# Shaping a minibinder for a bacterial nucleotidyltransferase domain

The target is a bacterial protein containing a nucleotidyltransferase domain. Its site combines hydrophobic residues (including Phe51, Tyr55, Leu74 and Phe89) with an acidic cluster (Asp38, Asp40, Asp70 and Asp72), plus Asp56 and Arg87.

Target sequence: MNIDELKKRLQPVFKKHNIEKVILFGSFARGEASRRSDIDLILVQNTKLRFLDRYDDVLPSFSRALPEWDVDLLIYTPAELKKISNRHFIRQALKEGKVLYESQ

Starting binder: SFIEFLKSIRKELIKLYERLKSLTSGDEKDDEELFKLLNKLLRYYKELKQKMSKSDDPKVKKVAEEIMEKIKKLMDKIEELMNQ

In silico complex, binder last:
Amino acid sequence: MNIDELKKRLQPVFKKHNIEKVILFGSFARGEASRRSDIDLILVQNTKLRFLDRYDDVLPSFSRALPEWDVDLLIYTPAELKKISNRHFIRQALKEGKVLYESQ
Amino acid sequence: SFIEFLKSIRKELIKLYERLKSLTSGDEKDDEELFKLLNKLLRYYKELKQKMSKSDDPKVKKVAEEIMEKIKKLMDKIEELMNQ
Repeated sequence: MNIDELKKRLQPVFKKHNIEKVILFGSFARGEASRRSDIDLILVQNTKLRFLDRYDDVLPSFSRALPEWDVDLLIYTPAELKKISNRHFIRQALKEGKVLYESQ
Repeated sequence: SFIEFLKSIRKELIKLYERLKSLTSGDEKDDEELFKLLNKLLRYYKELKQKMSKSDDPKVKKVAEEIMEKIKKLMDKIEELMNQ
């Protein structure tokens, strides 16, 4: 699995679920991934859903698109991400991550 | 079996609860671990829902629902800790 193949498989998911931006981070973003690595994503979703309901919304689509991979997700609205962007974990993910998707 | 799965999850949830108690300060250095714990709970949540949909036993489904509620509470706590 390379980044271009990942983008291709996930684009329908991003469009379906009103996802505005996707940041790939962790071992895949660093070029250190193995076949057993998790795929680590921050999803910026334009939604009124409560935190947990966002996962119920998207997880079936991710399972269909990437049935052979464990995908680790963190889903925020744009406002929420801005609010917590100062936290070290989020800063590092945004700094060292790769933008997989950004809607226009 | 579904029963053995429920026993296994219950054991893991006790461990996760104790770990989350030790992380109650909201210290941002713990965020990466909290992210991984959240996604471990999400995988249990998904598998539990799948097995519940296939079960006909009301007693087993009731136990599964109780475990599901515990998972949701732990995920809510993780959200709280990560977003302080």

The 84-residue binder meets the site mainly through its second and third helices. All structures and outcomes here are computed, not measured. Each variant edits the best binder so far, called the baseline, and edits carry forward only when it becomes the new baseline.

## 1. What do arginine 43 to lysine and asparagine 83 to phenylalanine do?

Prediction: The variant comes out behind. Lys43 reaches more of the target's acidic cluster, but binder Lys36 loses target Asp38. Phe83 cannot keep asparagine's hydrogen bond to target Tyr76, a possible cost.

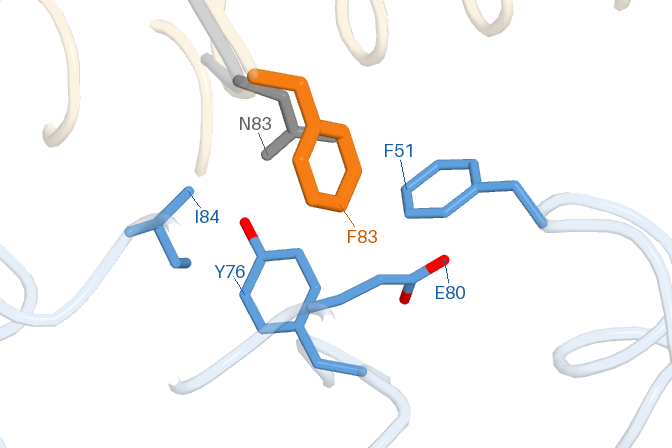
Asparagine 83 (old, gray) to phenylalanine (new, orange), with target Phe51, Tyr76, Glu80 and Ile84 (blue). Dashes in these pictures mark polar contacts in a single prediction; the discussion ignores those that don't recur across predictions.

## 2. What about glycine 26 to alanine and leucine 38 to methionine?

Prediction: The modelled interface deteriorates. Met38 adds target Tyr55 to its Phe51 contact, but loop residue 26 stops grazing target Arg87, and binder Tyr45 loses target Asp56.

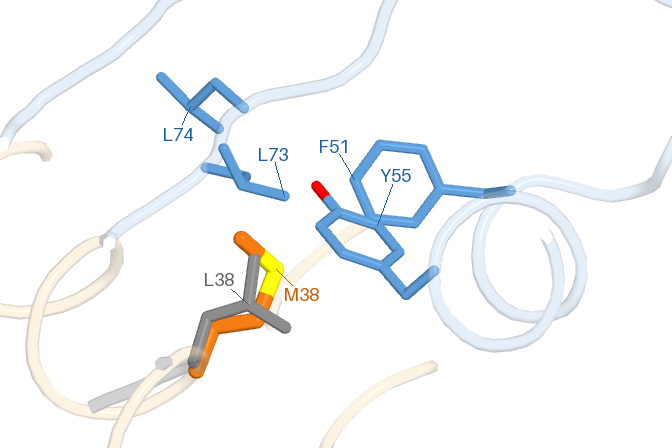
Leucine 38 to methionine, with target Phe51, Tyr55, Leu73 and Leu74.

## 3. How do aspartate 31 to glutamate and glutamate 79 to tyrosine fare?

Prediction: Together they are harmful. Glu31 keeps the salt bridge to target Arg87, and Tyr79 adds contacts with target Tyr76 and Glu80. Binder Met82, however, loses its backbone hydrogen bond to Arg87, which may outweigh the gains.

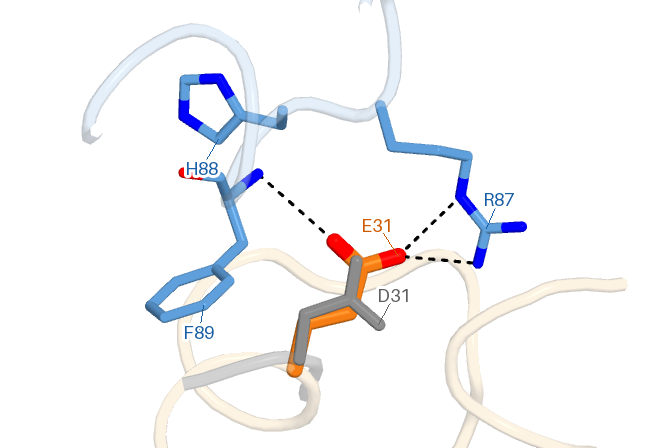
Aspartate 31 to glutamate, with target Arg87, His88 and Phe89.

## 4. What follows from serine 25 to proline and lysine 46 to tyrosine?

Prediction: The variant comes out ahead and becomes the baseline. Position 46 trades a hydrogen bond with target Ser63 for one with Asp56, which binder Tyr45 releases, and its ring lies against target Leu59. Pro25 only grazes target Arg87 but may stiffen its loop. Either edit could be responsible.

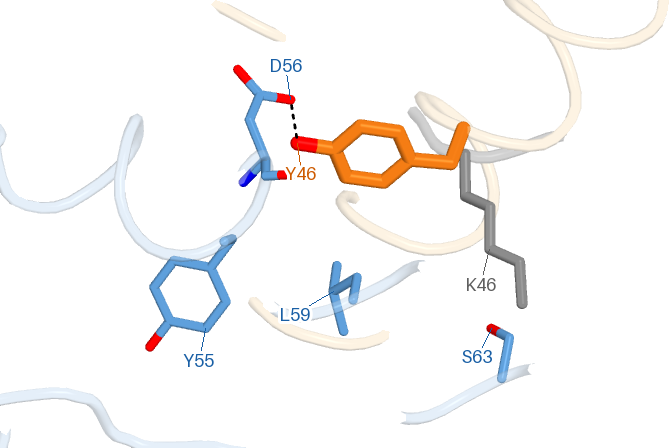
Lysine 46 to tyrosine, with target Tyr55, Asp56, Leu59 and Ser63.

## 5. What do leucine 38 to valine and lysine 49 to histidine do?

Prediction: Binding is expected to be much weaker. Val38 keeps target Phe51 and adds Tyr55 and Leu74, while neither residue at 49 makes steady contact. Binder Glu28 and Asp31 lose target Phe89. Valine's poor fit to helices may contribute.

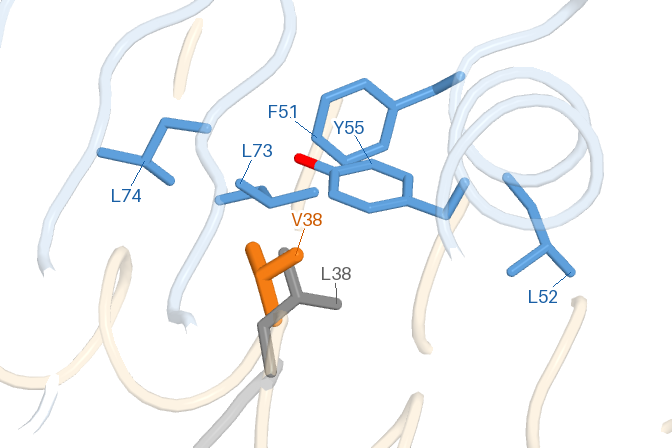
Leucine 38 to valine, with target Phe51, Leu52, Tyr55, Leu73 and Leu74.

## 6. What about phenylalanine 35 to leucine and leucine 42 to isoleucine?

Prediction: The modelled interface deteriorates sharply. Both edits are in the second helix and both shed hydrophobic contact: Leu35 loses target Leu73 and Leu74, and Ile42 loses target Leu59. Their shares cannot be separated.

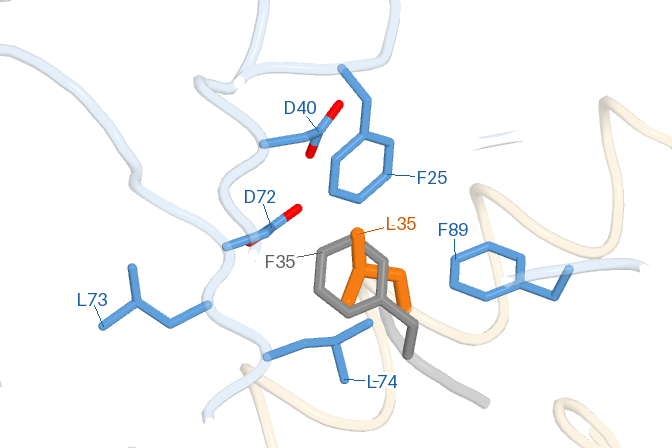
Phenylalanine 35 to leucine, with target Phe25, Asp40, Asp72, Leu73, Leu74 and Phe89.

## 7. How do asparagine 39 to lysine and aspartate 76 to lysine fare?

Prediction: The variant falls far behind. Lys39 gains a salt bridge to target Asp40 but gives up the hydrogen bond to the backbone of target Leu73. Lys76 makes no steady contact. The binder shifts, suggesting that the added positive charge or length is hard to accommodate.

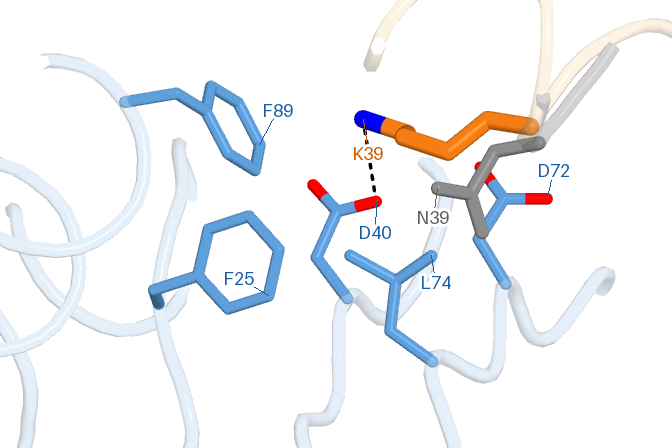
Asparagine 39 to lysine, old binder overlaid on the new pose, with target Phe25, Asp40, Asp72, Leu74 and Phe89.

## 8. What follows from tyrosine 46 to valine and glutamate 79 to arginine?

Prediction: Weaker binding is expected. Val46 touches target Tyr55, Leu59 and Pro60 but cannot hydrogen-bond to Asp56. Arg79 stays against target Phe51 despite the reversed charge. Further off, binder Glu28 loses target His88, Phe89 and Gln92.

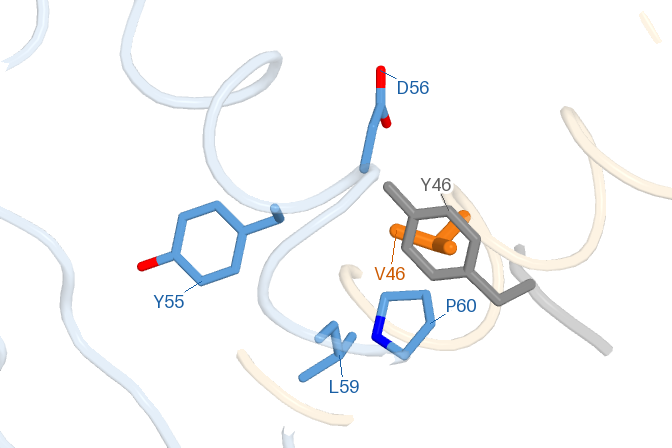
Tyrosine 46 to valine, with target Tyr55, Asp56, Leu59 and Pro60.

## 9. What do proline 25 to glycine and phenylalanine 35 to threonine do?

Prediction: The pair is very harmful. Of the broad target patch under Phe35, small Thr35 keeps only Leu74, and binder Lys36 loses its salt bridges to target Asp38 and Asp40. Gly25 still grazes target Arg87 but may loosen the loop.

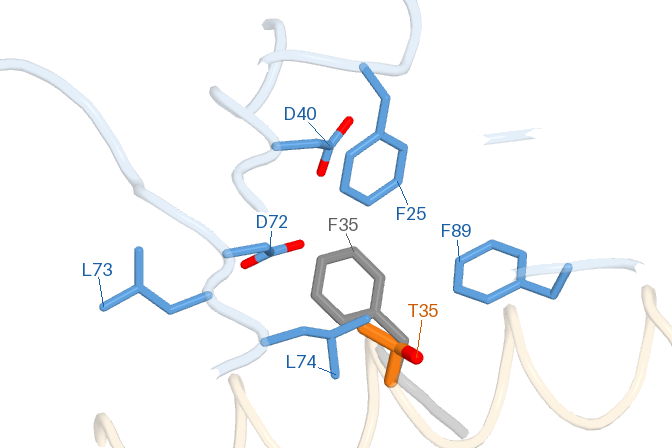
Phenylalanine 35 to threonine, with target Phe25, Asp40, Asp72, Leu73, Leu74 and Phe89.

## 10. What about tyrosine 45 to arginine and methionine 82 to leucine?

Prediction: The modelled interface improves, making this the new baseline. Where Tyr45 had no steady contact, Arg45 forms a salt bridge with target Asp56 and a hydrogen bond to the Leu52 backbone, a plausible source of the gain. Leu82 loses target Leu74 but keeps its backbone bond to Arg87.

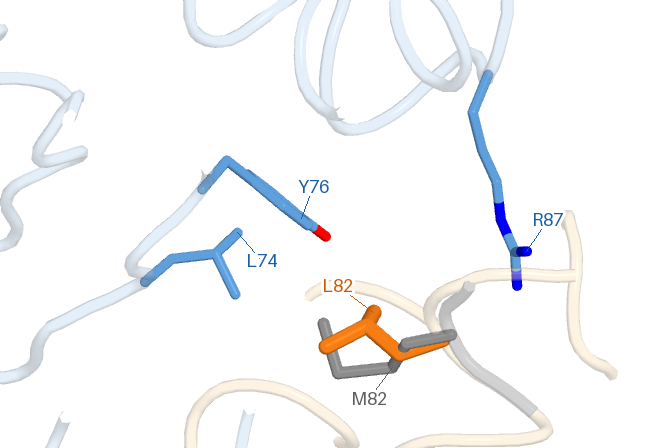
Methionine 82 to leucine, with target Leu74, Tyr76 and Arg87.

## 11. How do glutamate 32 to aspartate and leucine 82 to isoleucine fare?

Prediction: The variant comes out behind. Asp32 still touches target Phe89, and Ile82 adds target Phe51. The cost may be indirect, as binder Lys36 loses target Asp38 and binder Leu42 loses target Leu59.

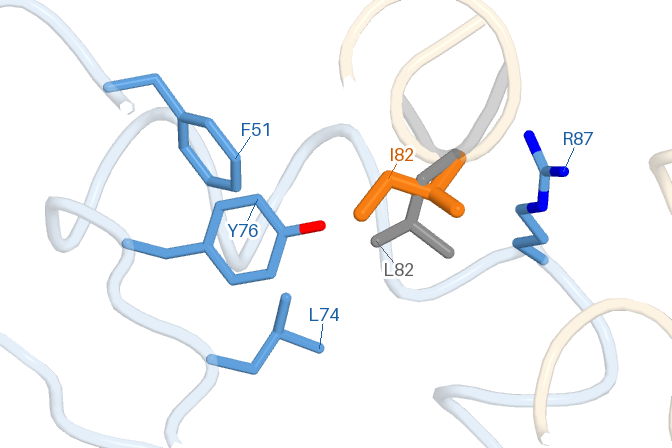
Leucine 82 to isoleucine, with target Phe51, Leu74, Tyr76 and Arg87.

## 12. What follows from lysine 36 to tryptophan and tyrosine 46 to isoleucine?

Prediction: The pair is harmless, and the baseline stays. Trp36 forfeits the salt bridges to target Asp38, Asp40 and Asp72. Ile46 touches target Asp56, Leu59 and Pro60, where this baseline's tyrosine reaches only Pro60. Either the bridges matter little or the added packing compensates.

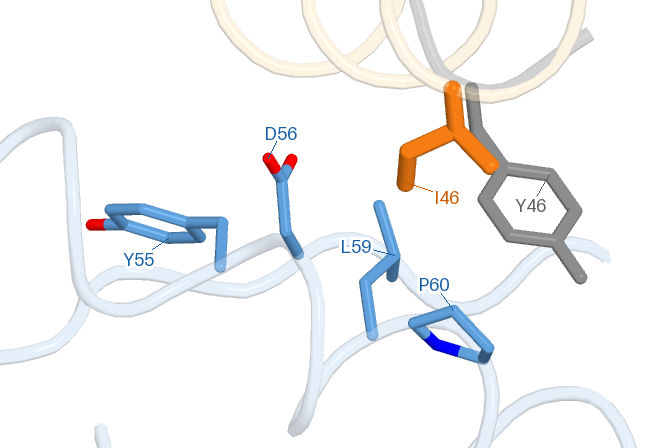
Tyrosine 46 to isoleucine, with target Tyr55, Asp56, Leu59 and Pro60.

## 13. What do leucine 42 to phenylalanine and asparagine 83 to tyrosine do?

Prediction: Much weaker binding is expected. Phe42 trades target Leu59 for Phe51 and Leu52. Tyr83 keeps a hydrogen bond to target Tyr76 but leaves Phe51 for Ile84 and Arg87. The larger rings may disturb how the helices sit.

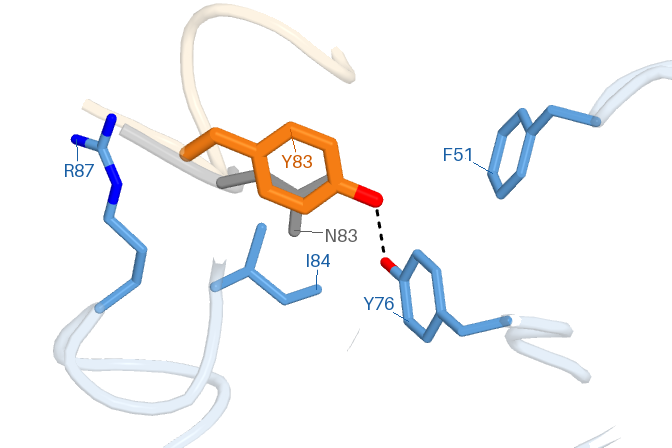
Asparagine 83 to tyrosine, old binder overlaid on the new pose, with target Phe51, Tyr76, Ile84 and Arg87.

## 14. What about glycine 26 to threonine and aspartate 31 to glutamate?

Prediction: The variant falls far behind. Glu31 preserves aspartate's contacts, but Thr26 no longer grazes target Arg87 and His88, and binder Leu81 loses its backbone bond to Arg87. As in variant 2, the loop may need glycine's flexibility, though Glu31 also accompanied an earlier loss.

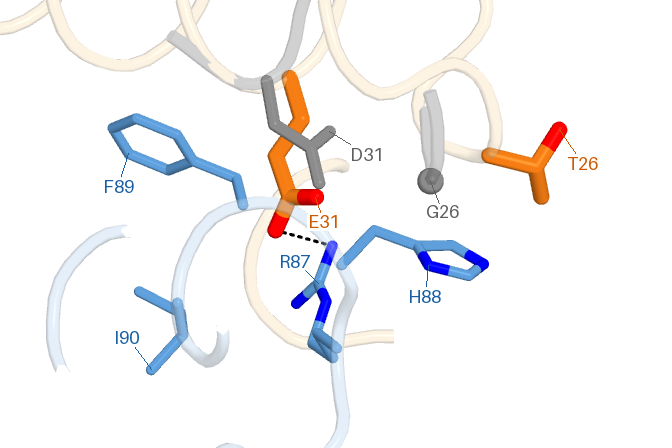
Aspartate 31 to glutamate and glycine 26 to threonine, with target Arg87, His88, Phe89 and Ile90.

## 15. How do phenylalanine 35 to threonine and arginine 43 to lysine fare?

Prediction: The variant finishes about level. Thr35 again keeps only target Leu74, while Lys43 preserves arginine's bonds to target Asp72 and the Val71 backbone. Variant 9's drop may therefore reflect Gly25 or its earlier baseline.

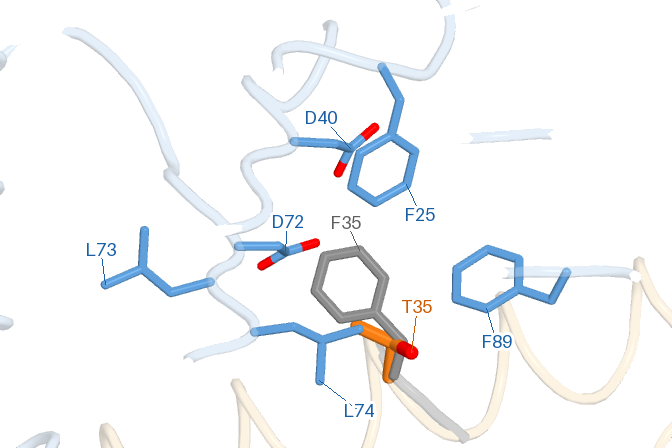
Phenylalanine 35 to threonine, with target Phe25, Asp40, Asp72, Leu73, Leu74 and Phe89.

## 16. What follows from asparagine 39 to methionine and leucine 81 to asparagine?

Prediction: The modelled interface holds steady. Met39 loses the hydrogen bond to target Leu73 but gains contact with Leu59, so that bond seems replaceable. Position 81 bonds to target Arg87 through its backbone, which asparagine also supplies.

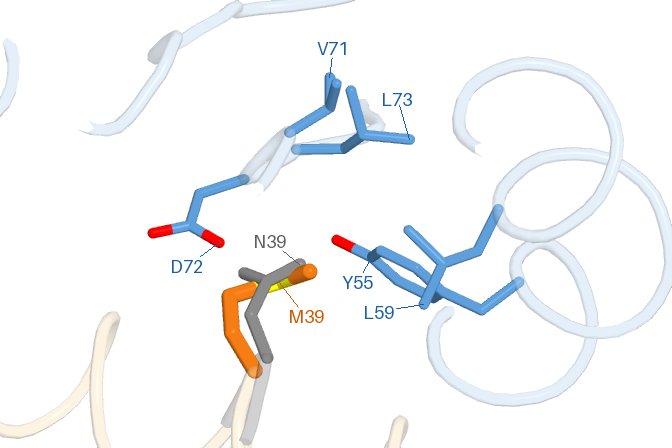
Asparagine 39 to methionine, with target Tyr55, Leu59, Val71, Asp72 and Leu73.

## 17. What do phenylalanine 35 to threonine and aspartate 76 to glutamate do?

Prediction: Binding is expected to be about the same. Glu76, like aspartate, only grazes target Leu52, and Thr35 again retains just target Leu74. The contacts do not explain why losing the ring costs so little.

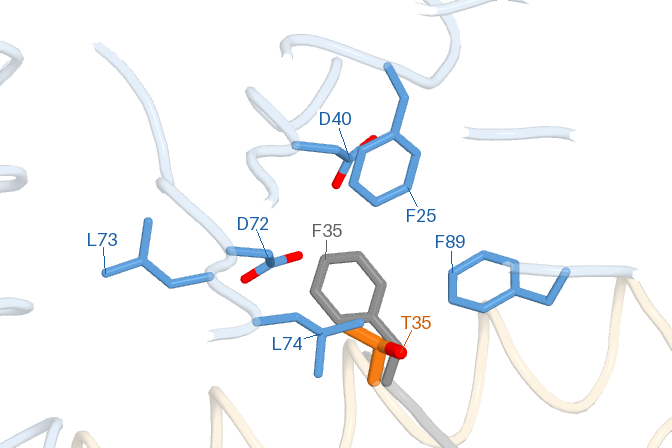
Phenylalanine 35 to threonine, with target Phe25, Asp40, Asp72, Leu73, Leu74 and Phe89.

## What the target wants

The best design is variant 10, which carries Pro25, Arg45, Tyr46 and Leu82 and is predicted to bind much more tightly than the start.

Final binder: SFIEFLKSIRKELIKLYERLKSLTPGDEKDDEELFKLLNKLLRYRYELKQKMSKSDDPKVKKVAEEIMEKIKKLMDKIEELLNQ

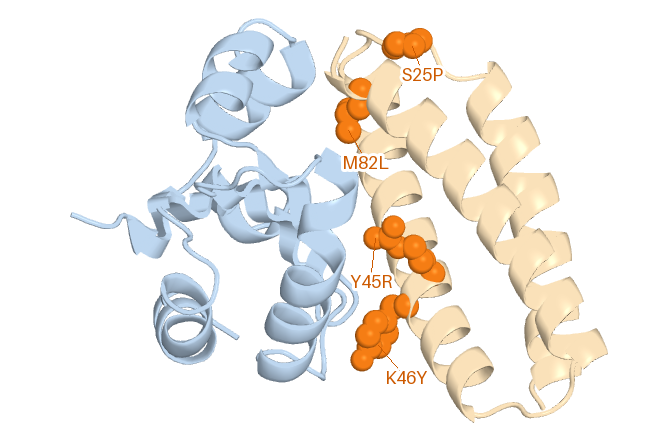
The final complex, with the target pale blue, the binder pale orange and side chains changed from the start as orange spheres.

Because edits came in pairs, these preferences are inferences. The predictions favor binder leucines at 38 and 42 against target Phe51, Tyr55 and Leu59, with tyrosine or possibly isoleucine at 46. They favor Arg45 facing target Asp56, and arginine or lysine at 43 facing target Asp72.

Around target Arg87, they favor binder Pro25 and Gly26 in the loop, Asp31 for the salt bridge, and backbone hydrogen bonds from positions 81, 82 and 84. Binder Asn83 suits target Tyr76.

Binder Phe35 and Lys36 make broad contacts, yet each can be replaced in the later baseline without a clear predicted loss, as can Asn39. The predictions discourage aromatic rings at 42 and 83, lysines at 39 and 76 together, and replacing Gly26, Asp31, Leu38, Leu42 or Glu79 in the ways tried.